User: The target is a DUF559 domain-containing protein from Pseudomonadota.

Target sequence: MSTHEKLLTADNPILRQRAKAMRQEMSEAEAKLWQHLRAGRLNGYKFRRQQPMGNYIVDFMCVTPKLIVEADGGQHAEQAGYDHARTAYLNSLSFTVLRFWDHEILQQTNDVLTEILRVLQELEKQAAQAD

Starting minibinder: MGELEDVEARREDGFVRLRVKVKGEDEINYPPMPDEEARALANYIREKEAEYGISGKIRLPEEVREIIAREIEEALR

Predicted structure:
């Protein structure tokens, strides 16, 4: 714990994300999106929620093809660096990352799902062409 | 437009701290990054047109991206 204490700040986004996952709490937007992603409901693609990836916990992860989808609540400007470092790390593991604003998920749900499906299909097409 | 005002990277106690200021944008403060994450960020910045800001829509010239990546790598030495 002492090493983690050196990293700890009151507003550390990494620790906040871990605390959220430990409570297994979903925002309203996350819950709405999960209703459509669970159980292969989006064209048979399998998503898992709240998956650990290195020092991060991601909202929704599809392994085949490798796609991560996240809800974004419009955080402080100081969160931009966290999001950028997070995306760079996830990209280094060959994942594509899609982010949608909470209000997009809640108010334009079908458009969000259409974009997620488009990207999933594009990733599969790219994988097939690499053969 | 896409001009770098300041970049600071340093390694402290096994973690890299990075700050980037692009003219006309808010300062970006990154969380402390273990070596693996800092290297991933450097590679990402070099290989892609850098997208800075909350939505990642700022396109930086290759020269600026290289400067930022080199600062990270110097901190990792």
């Amino acid at each position: 714990m002492s090493t983690h204490e050196k990293l700890l700040t009151a507003d550390n986004p990494i620790l906040r994300q871990r605390a959220k996952a430990m409570r297994q709490e979903m925002s309203e937007a996350e819950a709405k999106l999960w209703q459509h992603l669970r159980a292969g409901r989006l064209n048979g693609y399998k998503f898992r929620r709240q998956q650990p990836m290195g020092n991060y916990i991601v909202d929704f992860m599809c392994v085949t093809p490798k796609l991560i989808v996240e809800a974004d609540g419009g955080q402080h400007a100081e969160q931009a660096g966290y999001d950028h470092a997070r995306t760079a790390y996830l990209n280094s593991l060959s994942f594509t990352v899609l982010r949608f604003w909470d209000h997009e998920i809640l108010q334009q749900t079908n458009d969000v799902l259409t974009e997620i499906l488009r990207v999933l299909q594009e990733l599969e097409k790219q994988a097939a062409q690499a053969d | 437009m896409g001009e770098l005002e300041d970049v600071e990277a340093r390694r402290e106690d096994g973690f890299v701290r990075l700050r980037v200021k692009v003219k006309g944008e808010d300062e970006i403060n990154y969380p402390p990054m273990p070596d693996e994450e800092a290297r991933a960020l450097a590679n990402y910045i070099r290989e892609k047109e850098a997208e800075y800001g909350i939505s990642g829509k700022i396109r930086l010239p290759e020269e600026v991206r290289e400067i930022i990546a080199r600062e990270i790598e110097e901190a990792l030495r």

Advisor: All structures and outcomes here are computed predictions, and none has been tested experimentally.

User: The first trial is Y30F, in the binder's third strand. What happens?

Advisor: Predicted affinity decreases. Tyr30 lies against the target's Gly81 and His84 and hydrogen-bonds to that histidine. Phenylalanine keeps the ring but lacks the hydroxyl, and the binder no longer finds a reliable pose, so that polar group probably matters. The starting design remains the reference.

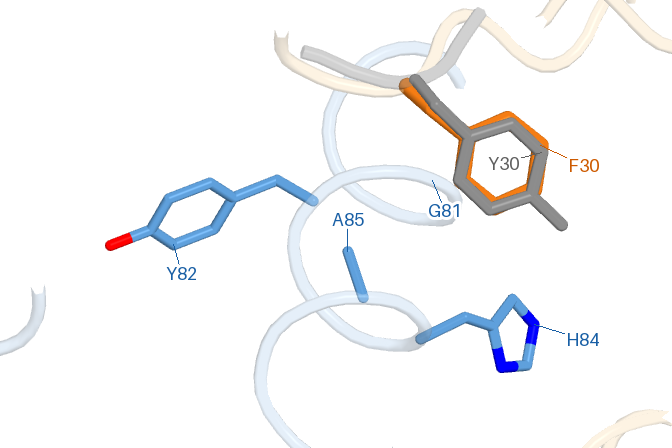
Y30F near target Gly81, His84 and Ala85, with the old side chain gray, the new one orange and target residues blue. Here and below, any dashes link polar atoms that lie close in one sampled model; a bond that most other predictions lack is treated as absent in the text.

User: What about G56A, in a binder loop?

Advisor: It increases predicted affinity and becomes the reference. Neither Gly56 nor Ala56 touches the target consistently, so contacts don't explain the gain. Alanine may help by restricting the loop's flexibility.

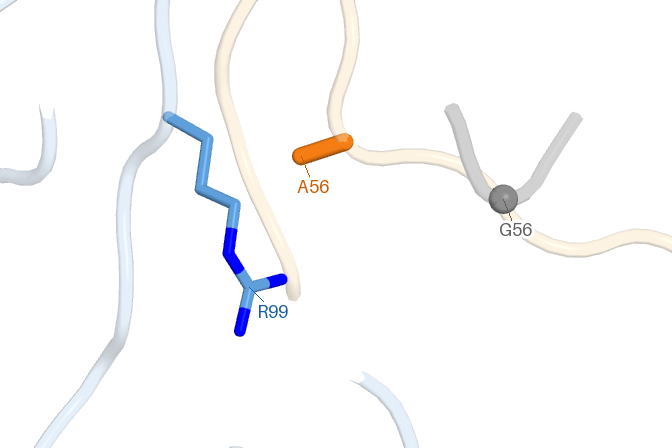
G56A beside target Arg99.

User: How does Y30F fare with Ala56 in place?

Advisor: Predicted affinity decreases sharply. The pose again becomes uncertain without the tyrosine, which reinforces the case for its hydrogen bond to the target's His84. Tyr30 stays.

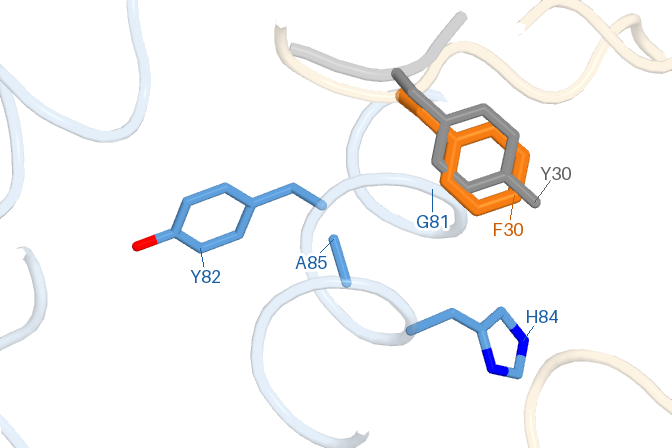
Y30F with target Gly81, Tyr82, His84 and Ala85.

User: And E37L with L41F, both in the binder's first helix?

Advisor: The pair brings a large decrease in predicted affinity and is dropped. Glu37 hydrogen-bonds to the target's Asn55 and Tyr56 and rests against Tyr56 and Tyr89, while Leu41 sits on His84 and Ala88. The variant has no dependable pose. Leucine cannot make glutamate's side-chain hydrogen bonds, and phenylalanine may crowd the target helix, but this trial cannot separate the two effects.

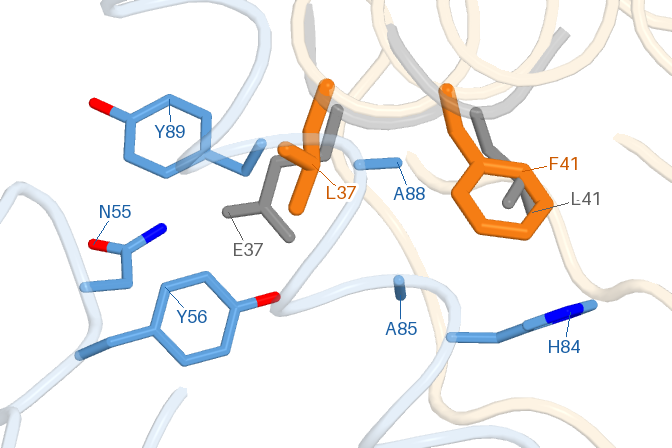
E37L and L41F near target Asn55, Tyr56, His84, Ala88 and Tyr89.

User: What do the loop mutations E27P, K48M and K57G do together?

Advisor: Predicted affinity increases greatly, making this the new reference. None of the old residues holds a steady contact. Now Met48 lies against the target's His84, Pro27 grazes Ala77, and Gly57 brushes Gln75 and Trp101.

The binder also shifts. Its Ala56 forms a backbone-to-backbone hydrogen bond with Arg99 and nestles against Arg99 and Trp101 on a target strand, while its Glu37 lets go of the target's Asn55 and Tyr56. Methionine offers a flexible nonpolar surface for the histidine ring, and glycine may let the loop approach the strand, though no single mutation can take the credit.

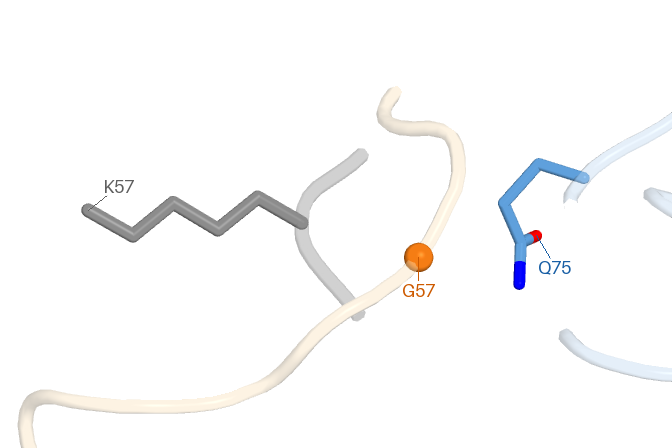
K57G beside target Gln75.

User: What about G53R, in the loop leading to Ala56?

Advisor: There is a steep decrease in predicted affinity, so Gly53 stays. The glycine only skims the target's Arg118. Arginine settles against Arg99 instead, bringing like charges together, and the pose moves. The binder loses the Ala56 backbone bond, along with the contacts of Asp26 with target Ala77 and Pro31 with target Tyr82. This loop may need glycine's small size or backbone freedom.

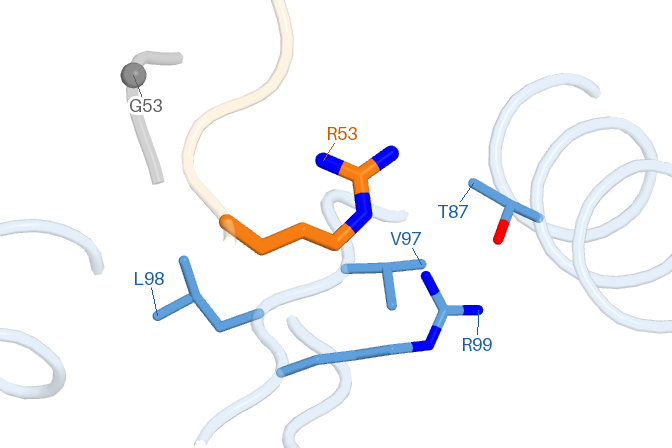
G53R near target Thr87, Val97, Leu98 and Arg99.

User: How about D26P with G57K, both in binder loops?

Advisor: Predicted affinity decreases strongly, and neither is kept. Pro26 has less contact with the target's Ala77 than Asp26 does, and Lys57 gives up glycine's light touch on Gln75 and Trp101. Binder Ala56 loses its hold on Arg99 and Trp101, and a new backbone bond from binder Gly53 to Arg99 evidently doesn't compensate. That fits a role for Gly57 in seating the loop, although Pro26 could contribute.

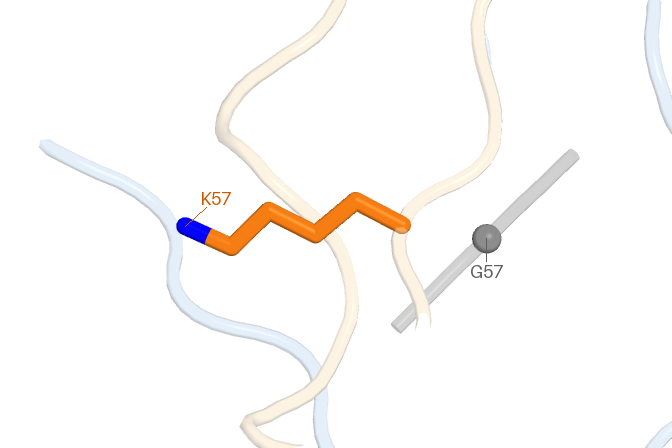
G57K in the binder's loop.

User: What does L41R do in the first helix?

Advisor: It causes a large decrease in predicted affinity. Leu41 covers the target's His84 and Ala88, and with arginine no convincing pose emerges. A long, charged side chain is probably a poor match for this close, largely nonpolar contact. The reference is unchanged.

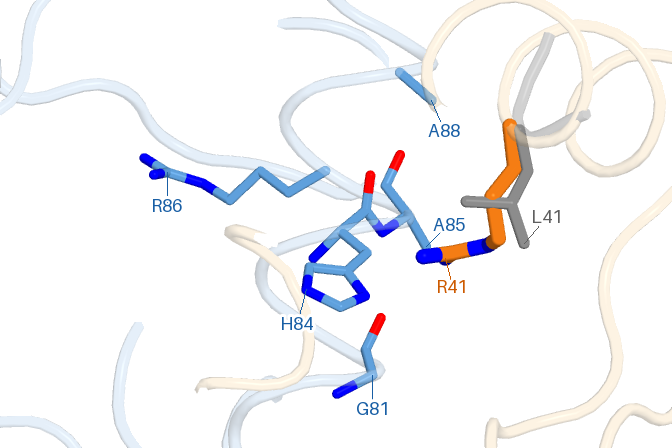
L41R near target His84, Ala85, Arg86 and Ala88.

User: And the loop mutations M48I and A56V?

Advisor: Together they decrease predicted affinity substantially and are discarded. Ile48 hardly reaches the target's His84, where Met48 sits firmly, and Val56 loses alanine's contacts with Arg99 and Trp101, including the backbone bond. In the shifted pose, binder Glu37 regains its bond to target Tyr56, but binder Ile58 leaves Gln75, Ala80 and His84. Both new residues branch next to the backbone, which may be awkward here, though either could be responsible.

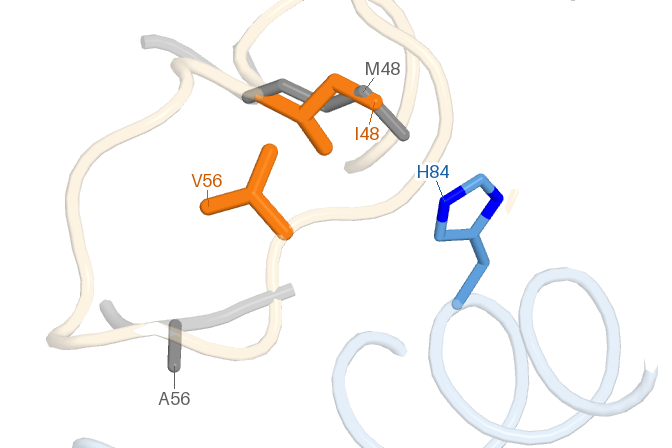
A56V and M48I with target His84.

User: What happens with L41I?

Advisor: Predicted affinity decreases sharply, so Leu41 is retained. Isoleucine has the same size and nonpolar character, yet the leucine's fit against the target's His84 and Ala88 gives way to an uncertain pose. Alongside the arginine and phenylalanine variants, this suggests that the site depends on leucine's particular shape.

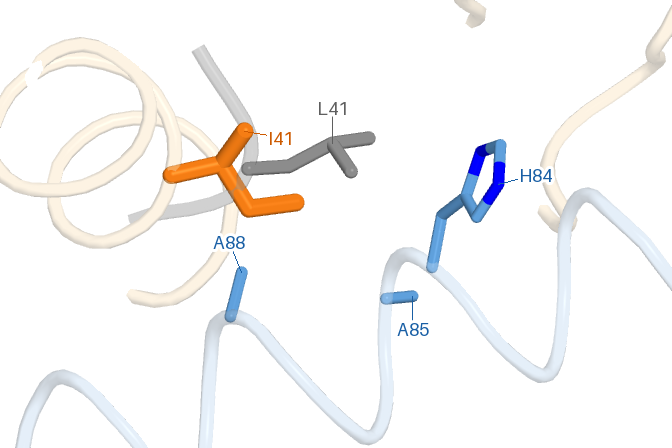
L41I facing target His84, Ala85 and Ala88.

User: What about I28A in the third strand, with G53S and I58E in the loop?

Advisor: The decrease in predicted affinity is large, and all three are left behind. In the reference, Ile28 and Ile58 both lean on the target's Ala80; Ile58 also touches Gln75 and bonds to His84 through its backbone. The variant cannot be placed reliably. Shrinking one isoleucine and charging the other plausibly strips the nonpolar cover from Ala80, and serine may constrain the loop at Gly53, but their shares are unknown.

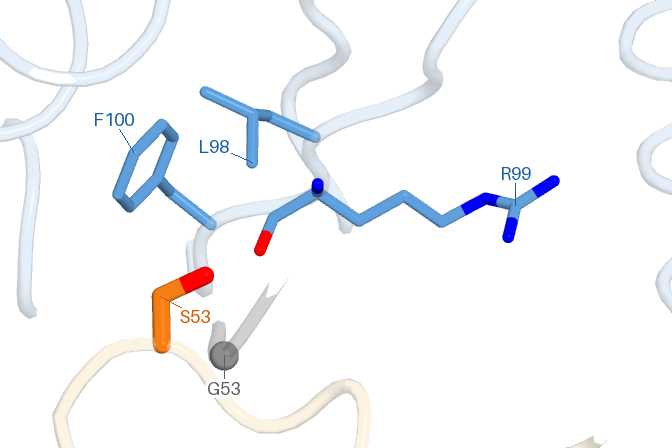
G53S near target Leu98, Arg99 and Phe100.

User: How do Y52D, I54L and A56L fare, all in one loop?

Advisor: Predicted affinity decreases heavily, so the reference stands. Tyr52 and Ile54 rest on the target's Thr96 and Phe100, respectively, and their replacements make no lasting contact. Leu56 leaves Arg99 and Trp101 for Ala80 and His84. As the binder moves, its Glu37 bonds to target Tyr56 again, while Asp26 and Ile58 lose packing. The loop seems to come off the target strand, perhaps through loss of the aromatic ring, extra bulk at position 56, or both.

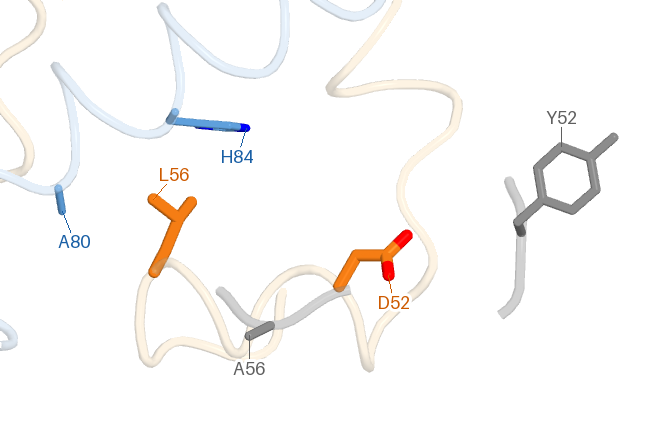
A56L and Y52D with target Ala80 and His84.

User: And M33F, in the loop before the first helix?

Advisor: This mutation decreases predicted affinity greatly and is not kept. Met33 only grazes the target's Ala85, yet with phenylalanine the pose is unresolved. So light a contact explains little; a rigid ring may crowd the interface or disturb the binder's own packing.

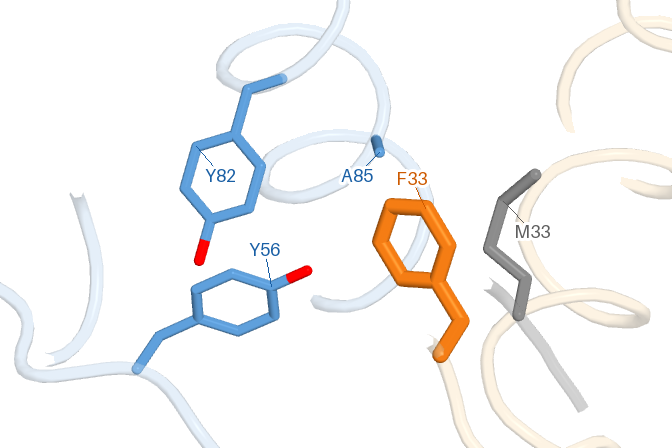
M33F near target Tyr56, Tyr82 and Ala85.

User: What does A40V do in the first helix?

Advisor: Predicted affinity shows a large decrease, so Ala40 stays. Both residues touch the target's Ala88, but with valine the binder shifts, separating its Glu37 from Tyr89 and its Ala56 from Arg99. Two facing alanines let helices approach closely, and valine's extra methyl groups probably wedge them out of position.

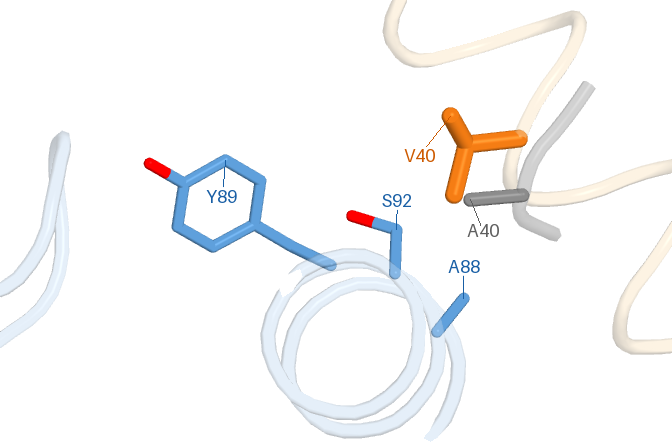
A40V facing target Ala88, Tyr89 and Ser92.

User: What about P27D, just before the third strand?

Advisor: It decreases predicted affinity steeply, and Pro27 remains. Aspartate loses proline's faint contact with the target's Ala77, and the backbone bond between binder Ala56 and target Arg99 also disappears. Proline's value may lie mostly in holding the backbone in shape, since that bond is also absent in the earlier designs with Glu27.

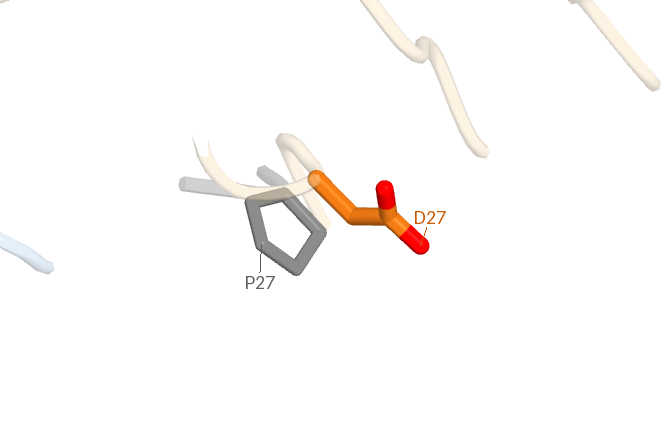
P27D in the binder's loop.

User: How does E37L in the helix do with I54Y in the loop?

Advisor: Predicted affinity increases, and both enter the reference. Glu37, by now touching only the target's Tyr89, becomes a leucine that reaches Ala85 as well, a nonpolar side chain for a nonpolar patch. Tyr54 keeps isoleucine's contact with Phe100 and extends to Glu104, Asp111 and Glu115. Its ring suits the phenylalanine, while its polar tip should tolerate acidic neighbors.

Either mutation may drive the gain. The result also casts suspicion on L41F in the earlier pairing with E37L, although Glu37 still had hydrogen bonds to lose then.

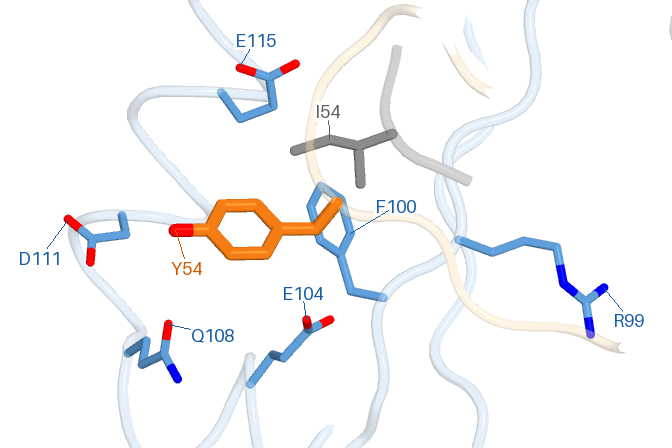
I54Y near target Phe100, Glu104, Asp111 and Glu115.

User: And the loop mutation D26E?

Advisor: Predicted affinity is essentially unchanged, and the reference keeps Asp26. The longer glutamate carries the same charge but has no stable contact with the target's Ala77, which suggests that this contact contributes little.

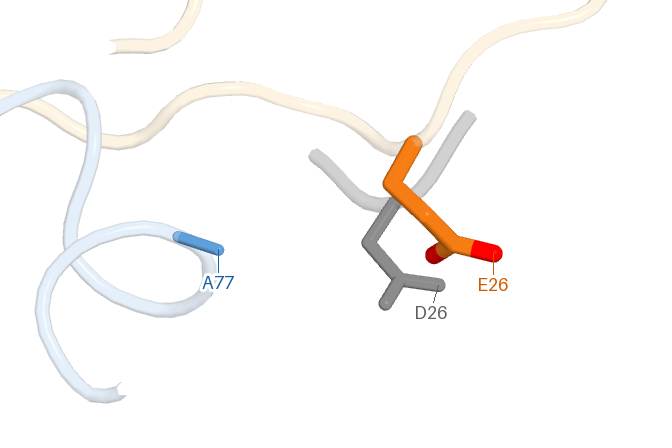
D26E beside target Ala77.

User: What about P31D and S55G in the loops, with Y44F in the first helix?

Advisor: They produce a large decrease in predicted affinity and are not adopted. Pro31 sits against the target's Tyr82 and Ala85, Tyr44 spans His84, Thr87 and Ala88, and Ser55 lightly touches Arg99 and Trp101. The variant has no trustworthy pose. It puts a charge on a nonpolar patch, removes a hydroxyl and loosens a loop, and any of these could be the cause.

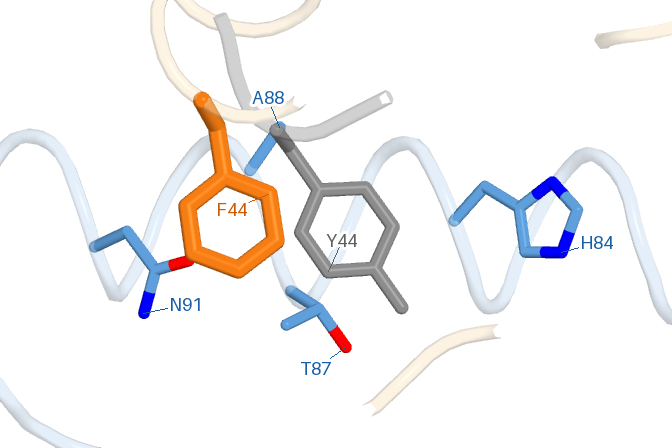
Y44F near target His84, Thr87, Ala88 and Asn91.

User: Which design is best overall, and what does this target want from a binder?

Advisor: The best carries E27P, E37L, K48M, I54Y, G56A and K57G. Its predicted affinity is far higher than the starting design's, and its interface is modelled with confidence.

Final sequence: MGELEDVEARREDGFVRLRVKVKGEDPINYPPMPDELARALANYIREMEAEYGYSAGIRLPEEVREIIAREIEEALR

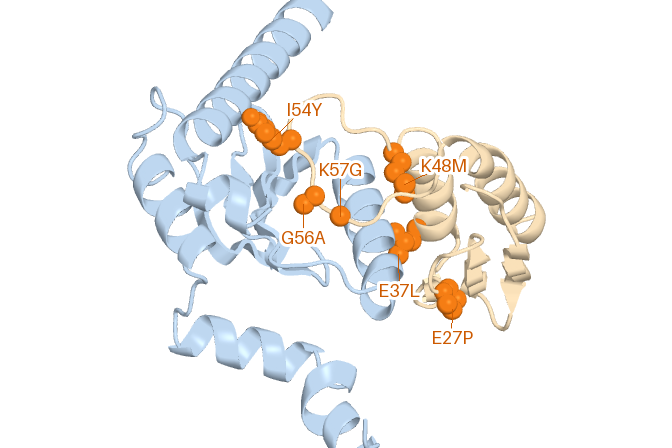
The final complex, with the target pale blue, the binder pale orange and side chains that differ from the start as orange spheres.

The predictions favor a close fit around the target helix bearing His84. The binder surrounds that histidine with Tyr30, Leu41, Tyr44, Met48 and Leu60, and hydrogen-bonds to it through Tyr30 and the Ile58 backbone. Single mutations argue most clearly for tyrosine with its hydroxyl at position 30, leucine at 41 and a small alanine at 40, opposite target Ala88. Nonpolar binder residues cover the rest of the helix: Ile28 and Ile58 on Ala80, Pro31 on Tyr82 and Ala85, and Leu37 on Ala85 and Tyr89.

They also favor a binder loop lying along the target strand around Arg99. Binder Ala56 supplies the backbone bond to Arg99 and fits against Asp72, Phe100 and Trp101. Tyr52 covers the target's Thr96, Leu98 and Val119, Tyr54 reaches Phe100 and its acidic neighbors, and the Gly53 backbone bonds to Glu115. Glycines at binder positions 53 and 57 and proline at 27 appear to support this arrangement.

The predictions disfavor extra bulk at binder positions 33, 40 and 53, charge or altered branching at 41, and aspartate at 27. Side chains larger than alanine at 56 also look unfavorable, though they appear only alongside other mutations. Above all, the predictions favor preserving the fit at both His84 and Arg99, even at the cost of hydrogen bonds to the target's Asn55 and Tyr56.